Side-chain swaps in a minibinder for a DUF3224 protein

The target is a bacterial protein of the DUF3224 family, possibly a single domain of it. Its site spans strands and loops, mixing hydrophobic side chains with a few charged ones.

Target sequence: MKKLISKLTLSLVLFLSFGMTAEAQLAKSGKFSGTFNAAGKALAMHMLGEAPVFILAEIFGGTTNDAGSGIFHMGSFKCTFANEVVQMPKTVGNGYCTVRDADGDLFTMRASEKGSLVGSAVGATTFVHGTGKYKGITGSGWYKGTPLPEIQPGTFQITATMGGTYKLP

Starting minibinder, 79 residues: NEVKEMIRDFLNEDDLDDDEELKKMKKIYKMLAKEYGDSNETLRELIKSFKDAIKNPNSFLKIVAKALLREILKEIEKQ

Here is the predicted structure of the unmutated complex.
């Protein structure tokens, strides 16, 4: 009884420790799909009279990969993004987003977006920089973003699906 | 006509609280949808965007909603 309890306790601790350190290796290339959720605020806004025409924003959020591992999974990100109102409420925009993964390695995507001040937006992305395991990353992606309810005055919230492909040297 | 005058009056009002403002915007939407539901695509898209702006309003979307009403007036006056 004592011997069995001791062996069971040791096995449980080792299993939890092993499980906590088991991470999937990043494939040299592949497809990805996932979700991001974000909050942001305007850093600057230009008005024509009472109508907004240009919005510079800072956006922070998290990413997941649908596979439960791999690129984007459990990532934090920051974007700097600019949108022009080309025909109220239609927007075009572009920006840069950097993702930091659980190991502290970074990758950056440039985004080009078409959207609406009152609705969904779609974007095209390309990888433009990476550090650590992402050094030399290339590839492209897409996203479709939808506004969420405002949780705090002066902020905006977004959920999105995303996908694409990447390649490492 | 009646909805155009309502829009102009609303855009010129200064001291509405948030609940009163939203009620007036919803009333304006219902009248726009009724009177211009079979209008040209540009006007229908503007009216739909106005609906979307007032569906879950915030301080920014209220600014957008008013900008949309100004565009709607311009489009109606082209007719």
């Amino acid at each position: 009884m004592k011997k069995l309890i001791s062996k069971l306790t040791l096995s449980l601790v080792l299993f939890l420790s092993f499980g906590m350190t088991a991470e999937a290796q990043l494939a040299k290339s592949g497809k990805f799909s996932g979700t991001f959720n974000a909050a942001g605020k305007a850093l600057a806004m230009h008005m024509l009279g009472e109508a907004p025409v240009f919005i510079l924003a800072e956006i922070f959020g998290g990413t997941t990969n649908d596979a439960g591992s791999g690129i984007f999974h459990m990532g934090s990100f920051k974007c700097t993004f600019a949108n022009e109102v080309v025909q109220m409420p239609k927007t075009v925009g572009n920006g840069y987003c950097t993702v930091r993964d659980a190991d502290g390695d970074l990758f950056t995507m440039r985004a080009s977006e078409k959207g609406s001040l009152v609705g969904s937006a779609v974007g095209a992305t390309t990888f433009v920089h990476g550090t650590g395991k992402y050094k030399g990353i290339t590839g492209s992606g897409w996203y479709k973003g939808t506004p969420l309810p405002e949780i705090q005055p002066g902020t905006f919230q977004i959920t999105a699906t995303m996908g694409g492909t990447y390649k490492l040297p | 006509n009646e909805v155009k005058e309502m829009i102009r009056d609303f855009l010129n009002e200064d001291d509405l609280d948030d609940d009163e403002e939203l009620k007036k915007m919803k009333k304006i939407y219902k009248m726009l949808a009724k009177e211009y539901g079979d209008s040209n695509e540009t006007l229908r898209e503007l009216i739909k965007s106005f609906k979307d702006a007032i569906k879950n309003p915030n301080s920014f979307l209220k600014i957008v909603a008013k900008a949309l009403l100004r565009e709607i007036l311009k489009e109606i006056e082209k007719q």

The binder meets the site with helix 3 (including positions 45 to 53), helix 4 (including 60 to 71) and the loop between them. Every structure here is generated by a model, and every binding effect is predicted from those structures rather than measured. Each candidate is made from, and compared with, the working design: the best so far, initially the starting sequence.

1. The first candidate is p.Asp52Asn + p.Phe60Val. Binder Asp52 rests against target Val118, while Phe60 covers a hydrophobic target patch of Met45, Pro52, Ile55 and Leu117. Once these swaps are introduced, predicted binding becomes far weaker. Asn52 keeps its contact, but Val60 only grazes Met45. Valine is probably too short to replace the ring, although the pairing prevents firm blame.

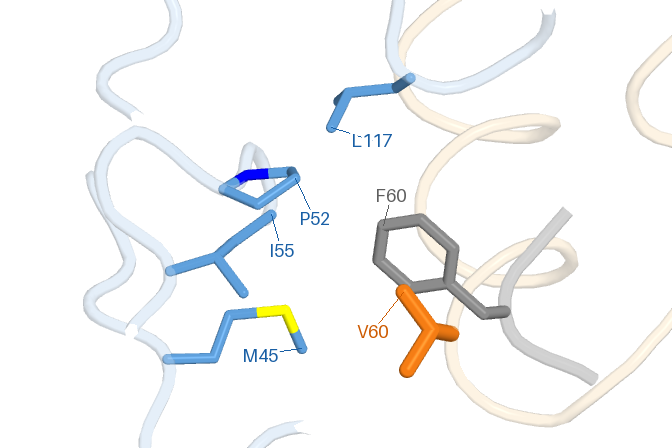
The p.Phe60Val swap, with the old side chain gray, the new one orange, and target Met45, Pro52, Ile55 and Leu117 blue. Each close-up shows one of several predicted models, with close polar atoms joined by dashes; the discussion ignores those that don't recur across predictions.

2. In p.Leu46Val + p.Leu68Met, the original Leu46 skims target Met88, and Leu68 lies against Met88 and Pro89. On a quick pass, the pair seems to hurt predicted binding. Both replacements keep those contacts, while binder Asp52 leaves target Val118. The contacts offer little explanation beyond a possible shift in helix 3.

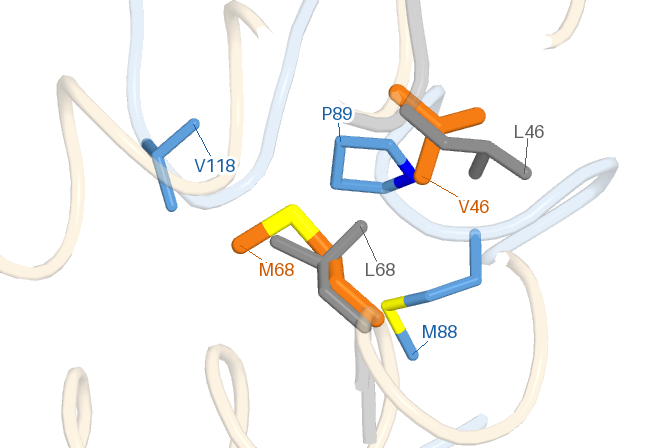
Swaps p.Leu46Val + p.Leu68Met beside target Met88, Pro89 and Val118.

3. Next comes p.Asn58Pro + p.Phe60Pro. The binder's loop residue Asn58 hydrogen-bonds to target Glu150, and Phe60 covers the hydrophobic patch. Carrying both prolines, the binder is greatly impaired in modelled binding relative to the working design. Pro58 has no stable contact, Pro60 merely brushes target Glu150 and Gly154, and binder Leu61 loses target Val118. Besides removing those interactions, proline may distort the backbone entering helix 4.

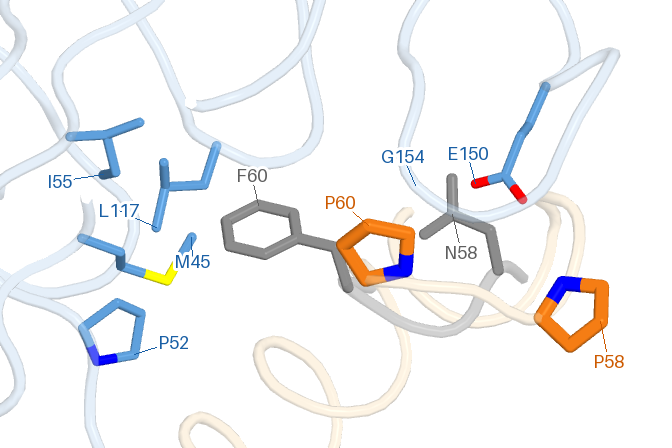
Swaps p.Asn58Pro + p.Phe60Pro with target Met45, Pro52, Ile55, Leu117, Glu150 and Gly154.

4. The pair p.Phe60Ser + p.Val64Tyr replaces the ring on the patch and a valine touching target Leu117. This variant is dropped, as it is predicted to bind worse. Ser60 finds no lasting partner, but Tyr64 reaches target Met45, Pro52, Leu117 and Val118. Binder Ser59 replaces Asn58 in bonding to target Glu150, while Asp52 and Leu61 lose target Val118. Tyrosine may be a partial substitute for the missing ring.

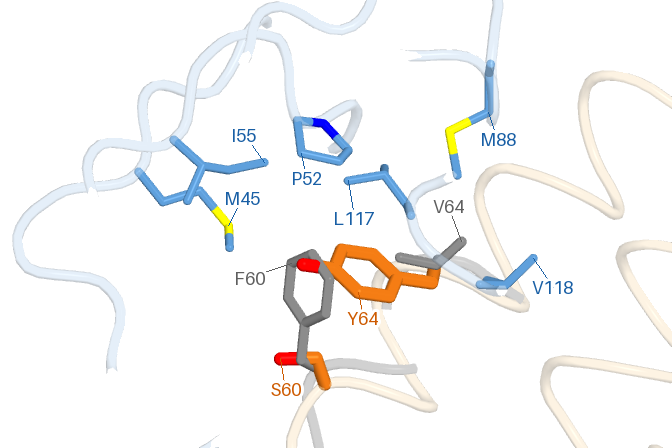
Swaps p.Phe60Ser + p.Val64Tyr with target Met45, Pro52, Ile55, Met88, Leu117 and Val118.

5. With p.Leu61Tyr + p.Arg70Ala, the residues replaced are a leucine against target Val118 and an arginine salt-bridged to target Glu50. These swaps are expected to lower affinity. Tyr61 still meets Val118, but Ala70 cannot pair with Glu50. The binder's Asn58 hydrogen bond and Phe60's contact with target Pro52 also disappear, so the lost charge pair is only one plausible cause.

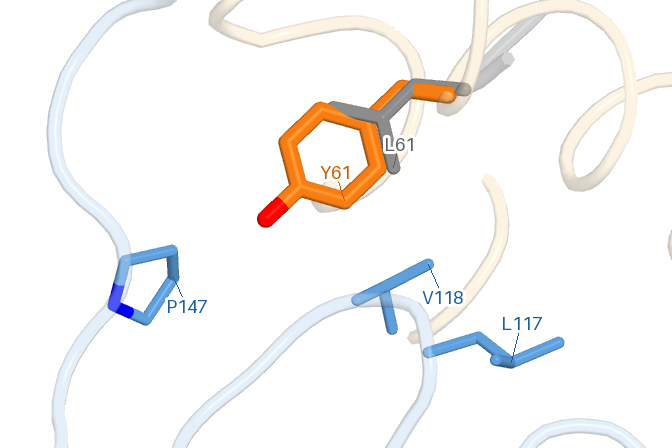
The p.Leu61Tyr swap near target Leu117, Val118 and Pro147.

6. On helix 3, p.Glu45Gln + p.Ser49Thr alters a glutamate salt-bridged to target Lys90 and a serine against target Pro89. Once both are in place, the design becomes a much weaker binder in the prediction. It cannot be placed reliably on the target, so its contacts are unknown. Neutralizing Glu45 may remove an electrostatic anchor.

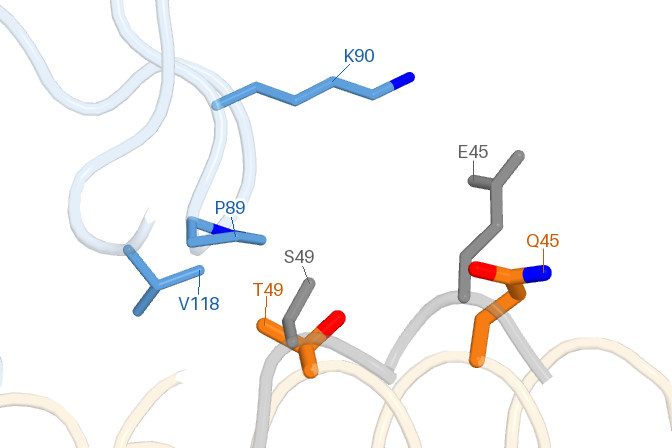
Swaps p.Glu45Gln + p.Ser49Thr with target Pro89, Lys90 and Val118.

7. The candidate p.Glu45Leu + p.Ala53Glu changes the same salt-bridging glutamate and an alanine touching target Val118. At a quick look, the pair seems to hurt computed binding severely. Again the binding geometry is uncertain. Losing the bridge and placing a carboxylate beside hydrophobic Val118 are both possible reasons.

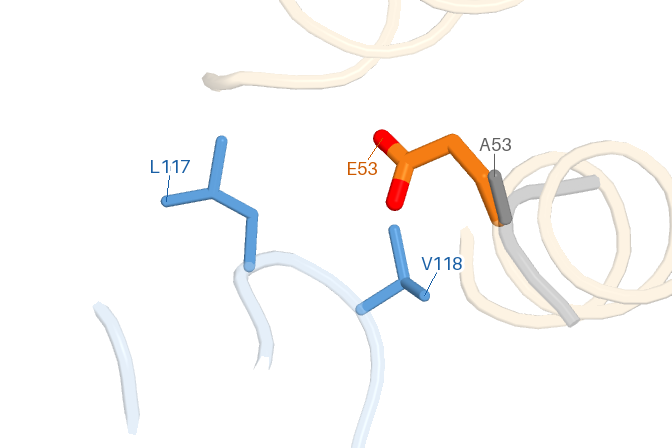
The p.Ala53Glu swap beside target Leu117 and Val118.

8. On helix 4, p.Arg70Ile + p.Glu71Trp replaces the partner of target Glu50 and a glutamate lying on target Met88. With these swaps, the binder is predicted to fall far behind the working design. Ile70 hardly reaches Glu50, while Trp71 stays on Met88. Binder Ser59 and Ile63 gain contacts, but Glu45 loses its salt bridge, Asn58 its hydrogen bond and Phe60 part of its patch. The losses probably outweigh the gains.

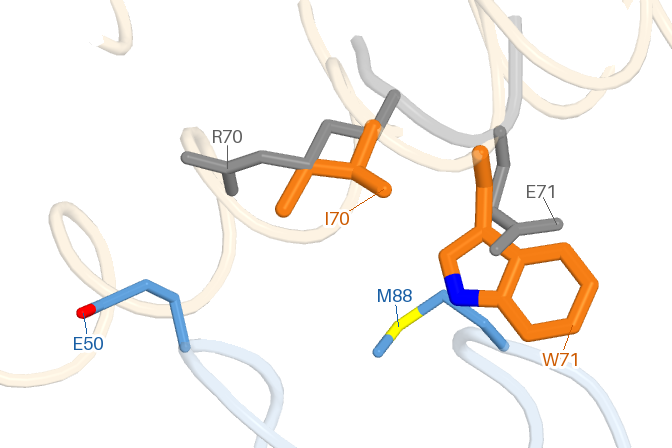
Swaps p.Arg70Ile + p.Glu71Trp near target Glu50 and Met88.

9. In p.Leu61Phe + p.Glu71Gln, the outgoing residues touch target Val118 and Met88, respectively. The variant is set aside, with far worse predicted binding. Both contacts survive, binder Ser59 and Val64 gain others, and the hydrogen bond from Asn58 to target Glu150 goes. These modest changes do not explain so large a drop.

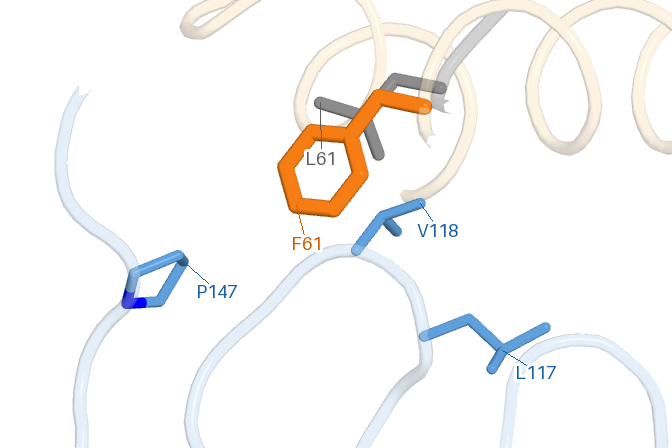
The p.Leu61Phe swap with target Leu117, Val118 and Pro147.

10. The pair p.Phe60Arg + p.Ala67Leu changes the ring on the patch and an alanine nestled against target Ala51 and Met88. Together they are expected to reduce affinity. Arg60 leaves the patch and just skims target Glu150. Leu67 extends to target Glu50, which loses its salt bridge to binder Arg70. A charge probably suits the patch poorly, and leucine may crowd out the bridge.

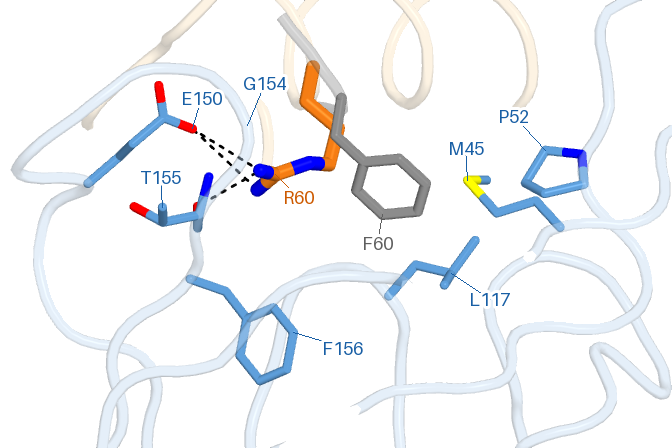
The p.Phe60Arg swap among target residues including Met45, Pro52, Leu117 and Glu150.

11. With p.Ser49His + p.Val64Phe, rings replace small residues touching target Pro89 and Leu117, respectively. Once they are introduced, modelled binding becomes far weaker. No trustworthy arrangement of the complex emerges. Crowding is possible, but tyrosine fits at position 64 in candidate 4, where Phe60 is absent, so any such effect may depend on the neighbors.

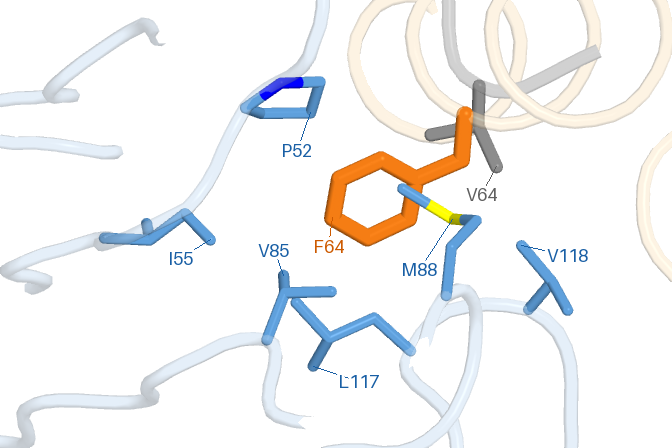
The p.Val64Phe swap with target Pro52, Ile55, Val85, Met88, Leu117 and Val118.

12. The candidate p.Asn58Asp + p.Val64Lys alters the hydrogen-bond partner of target Glu150 and the valine on target Leu117. On a quick pass, the prediction looks roughly binding-neutral, and the starting sequence remains the working design. Asp58 puts its negative charge near Glu150, and Phe60 loses much of its patch. However, Lys64 lies along target Leu117 and Val118 and hydrogen-bonds to the Leu117 backbone, while binder Ser59 bonds to Glu150. Gains and losses may cancel.

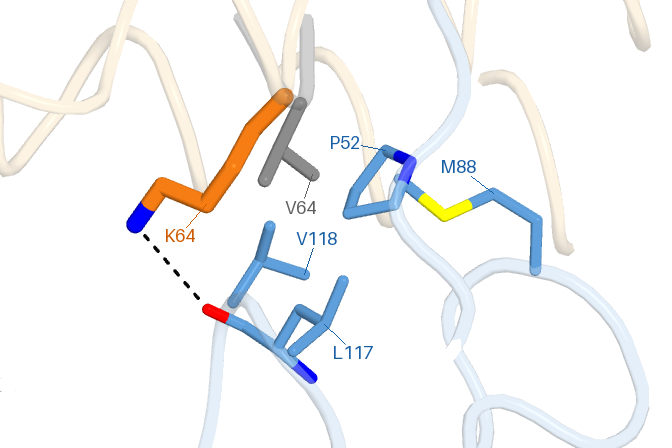
The p.Val64Lys swap beside target Pro52, Met88, Leu117 and Val118.

13. Both positions in p.Leu46Glu + p.Glu71Phe touch target Met88, Leu46 only lightly. Carrying the pair, the binder is impaired in predicted binding relative to the working design. Glu46 makes no consistent contact, and Phe71 sits on Met88. Binder Ala67 and Leu68 lose target Met88 and Pro89, respectively, and Asn58 loses its hydrogen bond. The ring may unsettle helix 4.

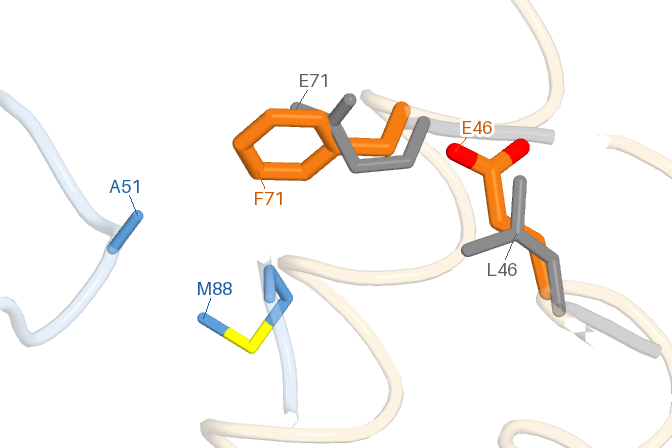
Swaps p.Leu46Glu + p.Glu71Phe near target Ala51 and Met88.

14. In p.Ser49Asp + p.Ile63Met, the serine rests on target Pro89, while the isoleucine only brushes target Met47, Glu50 and Pro52. This variant is a keeper: it is predicted to bind better and becomes the working design. Asp49 spans target Pro89 and Val118, and Met63 settles against Met47 and Pro52, although binder Leu61 loses Val118. Methionine's longer, flexible chain may fill a gap, but either swap could account for the gain.

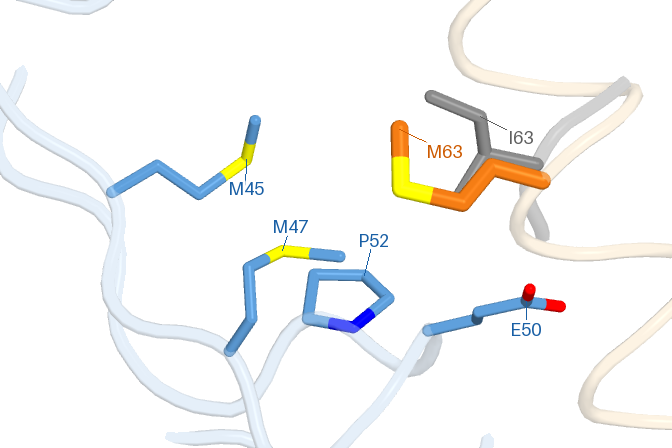
The p.Ile63Met swap with target Met45, Met47, Glu50 and Pro52.

15. On that background, p.Leu46Tyr + p.Asp52Lys replaces a leucine grazing target Met88 and an aspartate against target Val118. The swaps are expected to raise affinity, and both are carried forward. Tyr46 lightly touches target Gln87 and Met88, and Lys52 stays on Val118. Binder Leu68 loses target Pro89, and Glu71 loses Met88. Lysine's hydrocarbon stem may suit valine better, but the contacts do not clearly explain the improvement.

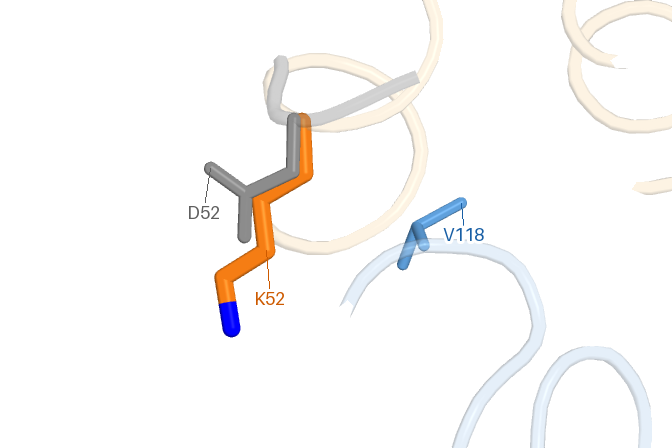
The p.Asp52Lys swap beside target Val118.

The best design overall is candidate 15, carrying p.Leu46Tyr + p.Ser49Asp + p.Asp52Lys + p.Ile63Met. It is predicted to bind far better than the start, with a confidently modelled interface.

Final sequence: NEVKEMIRDFLNEDDLDDDEELKKMKKIYKMLAKEYGDSNETLREYIKDFKKAIKNPNSFLKMVAKALLREILKEIEKQ

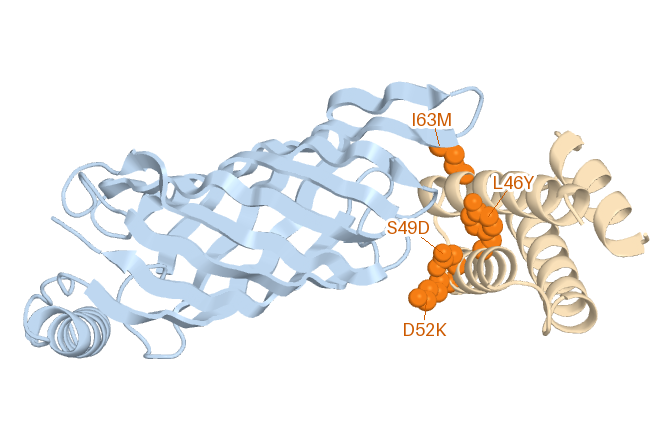
The final complex, with the target pale blue, the binder pale orange and side chains that differ from the start as orange spheres.

For this target, the predictions favor a hydrophobic face on binder helix 4. A phenylalanine at position 60 covers target Met45, Pro52, Ile55 and Leu117, and a flexible methionine at 63 reaches target Met47 and Pro52. Compact Val64 meets target Leu117, while small Ala67 and aliphatic Leu68 meet target Met88.

Around that face, they favor complementary polar groups: binder Glu45 for target Lys90, binder Arg70 for target Glu50, and binder Asn58 for target Glu150. On helix 3, Asp49 and Lys52 lie against target Val118, with Tyr46 at the margin.

Because every swap comes paired, these individual preferences remain inferences. The predictions disfavor combinations that replace Phe60, remove either salt bridge, or put aromatic rings at binder positions 61, 64 or 71.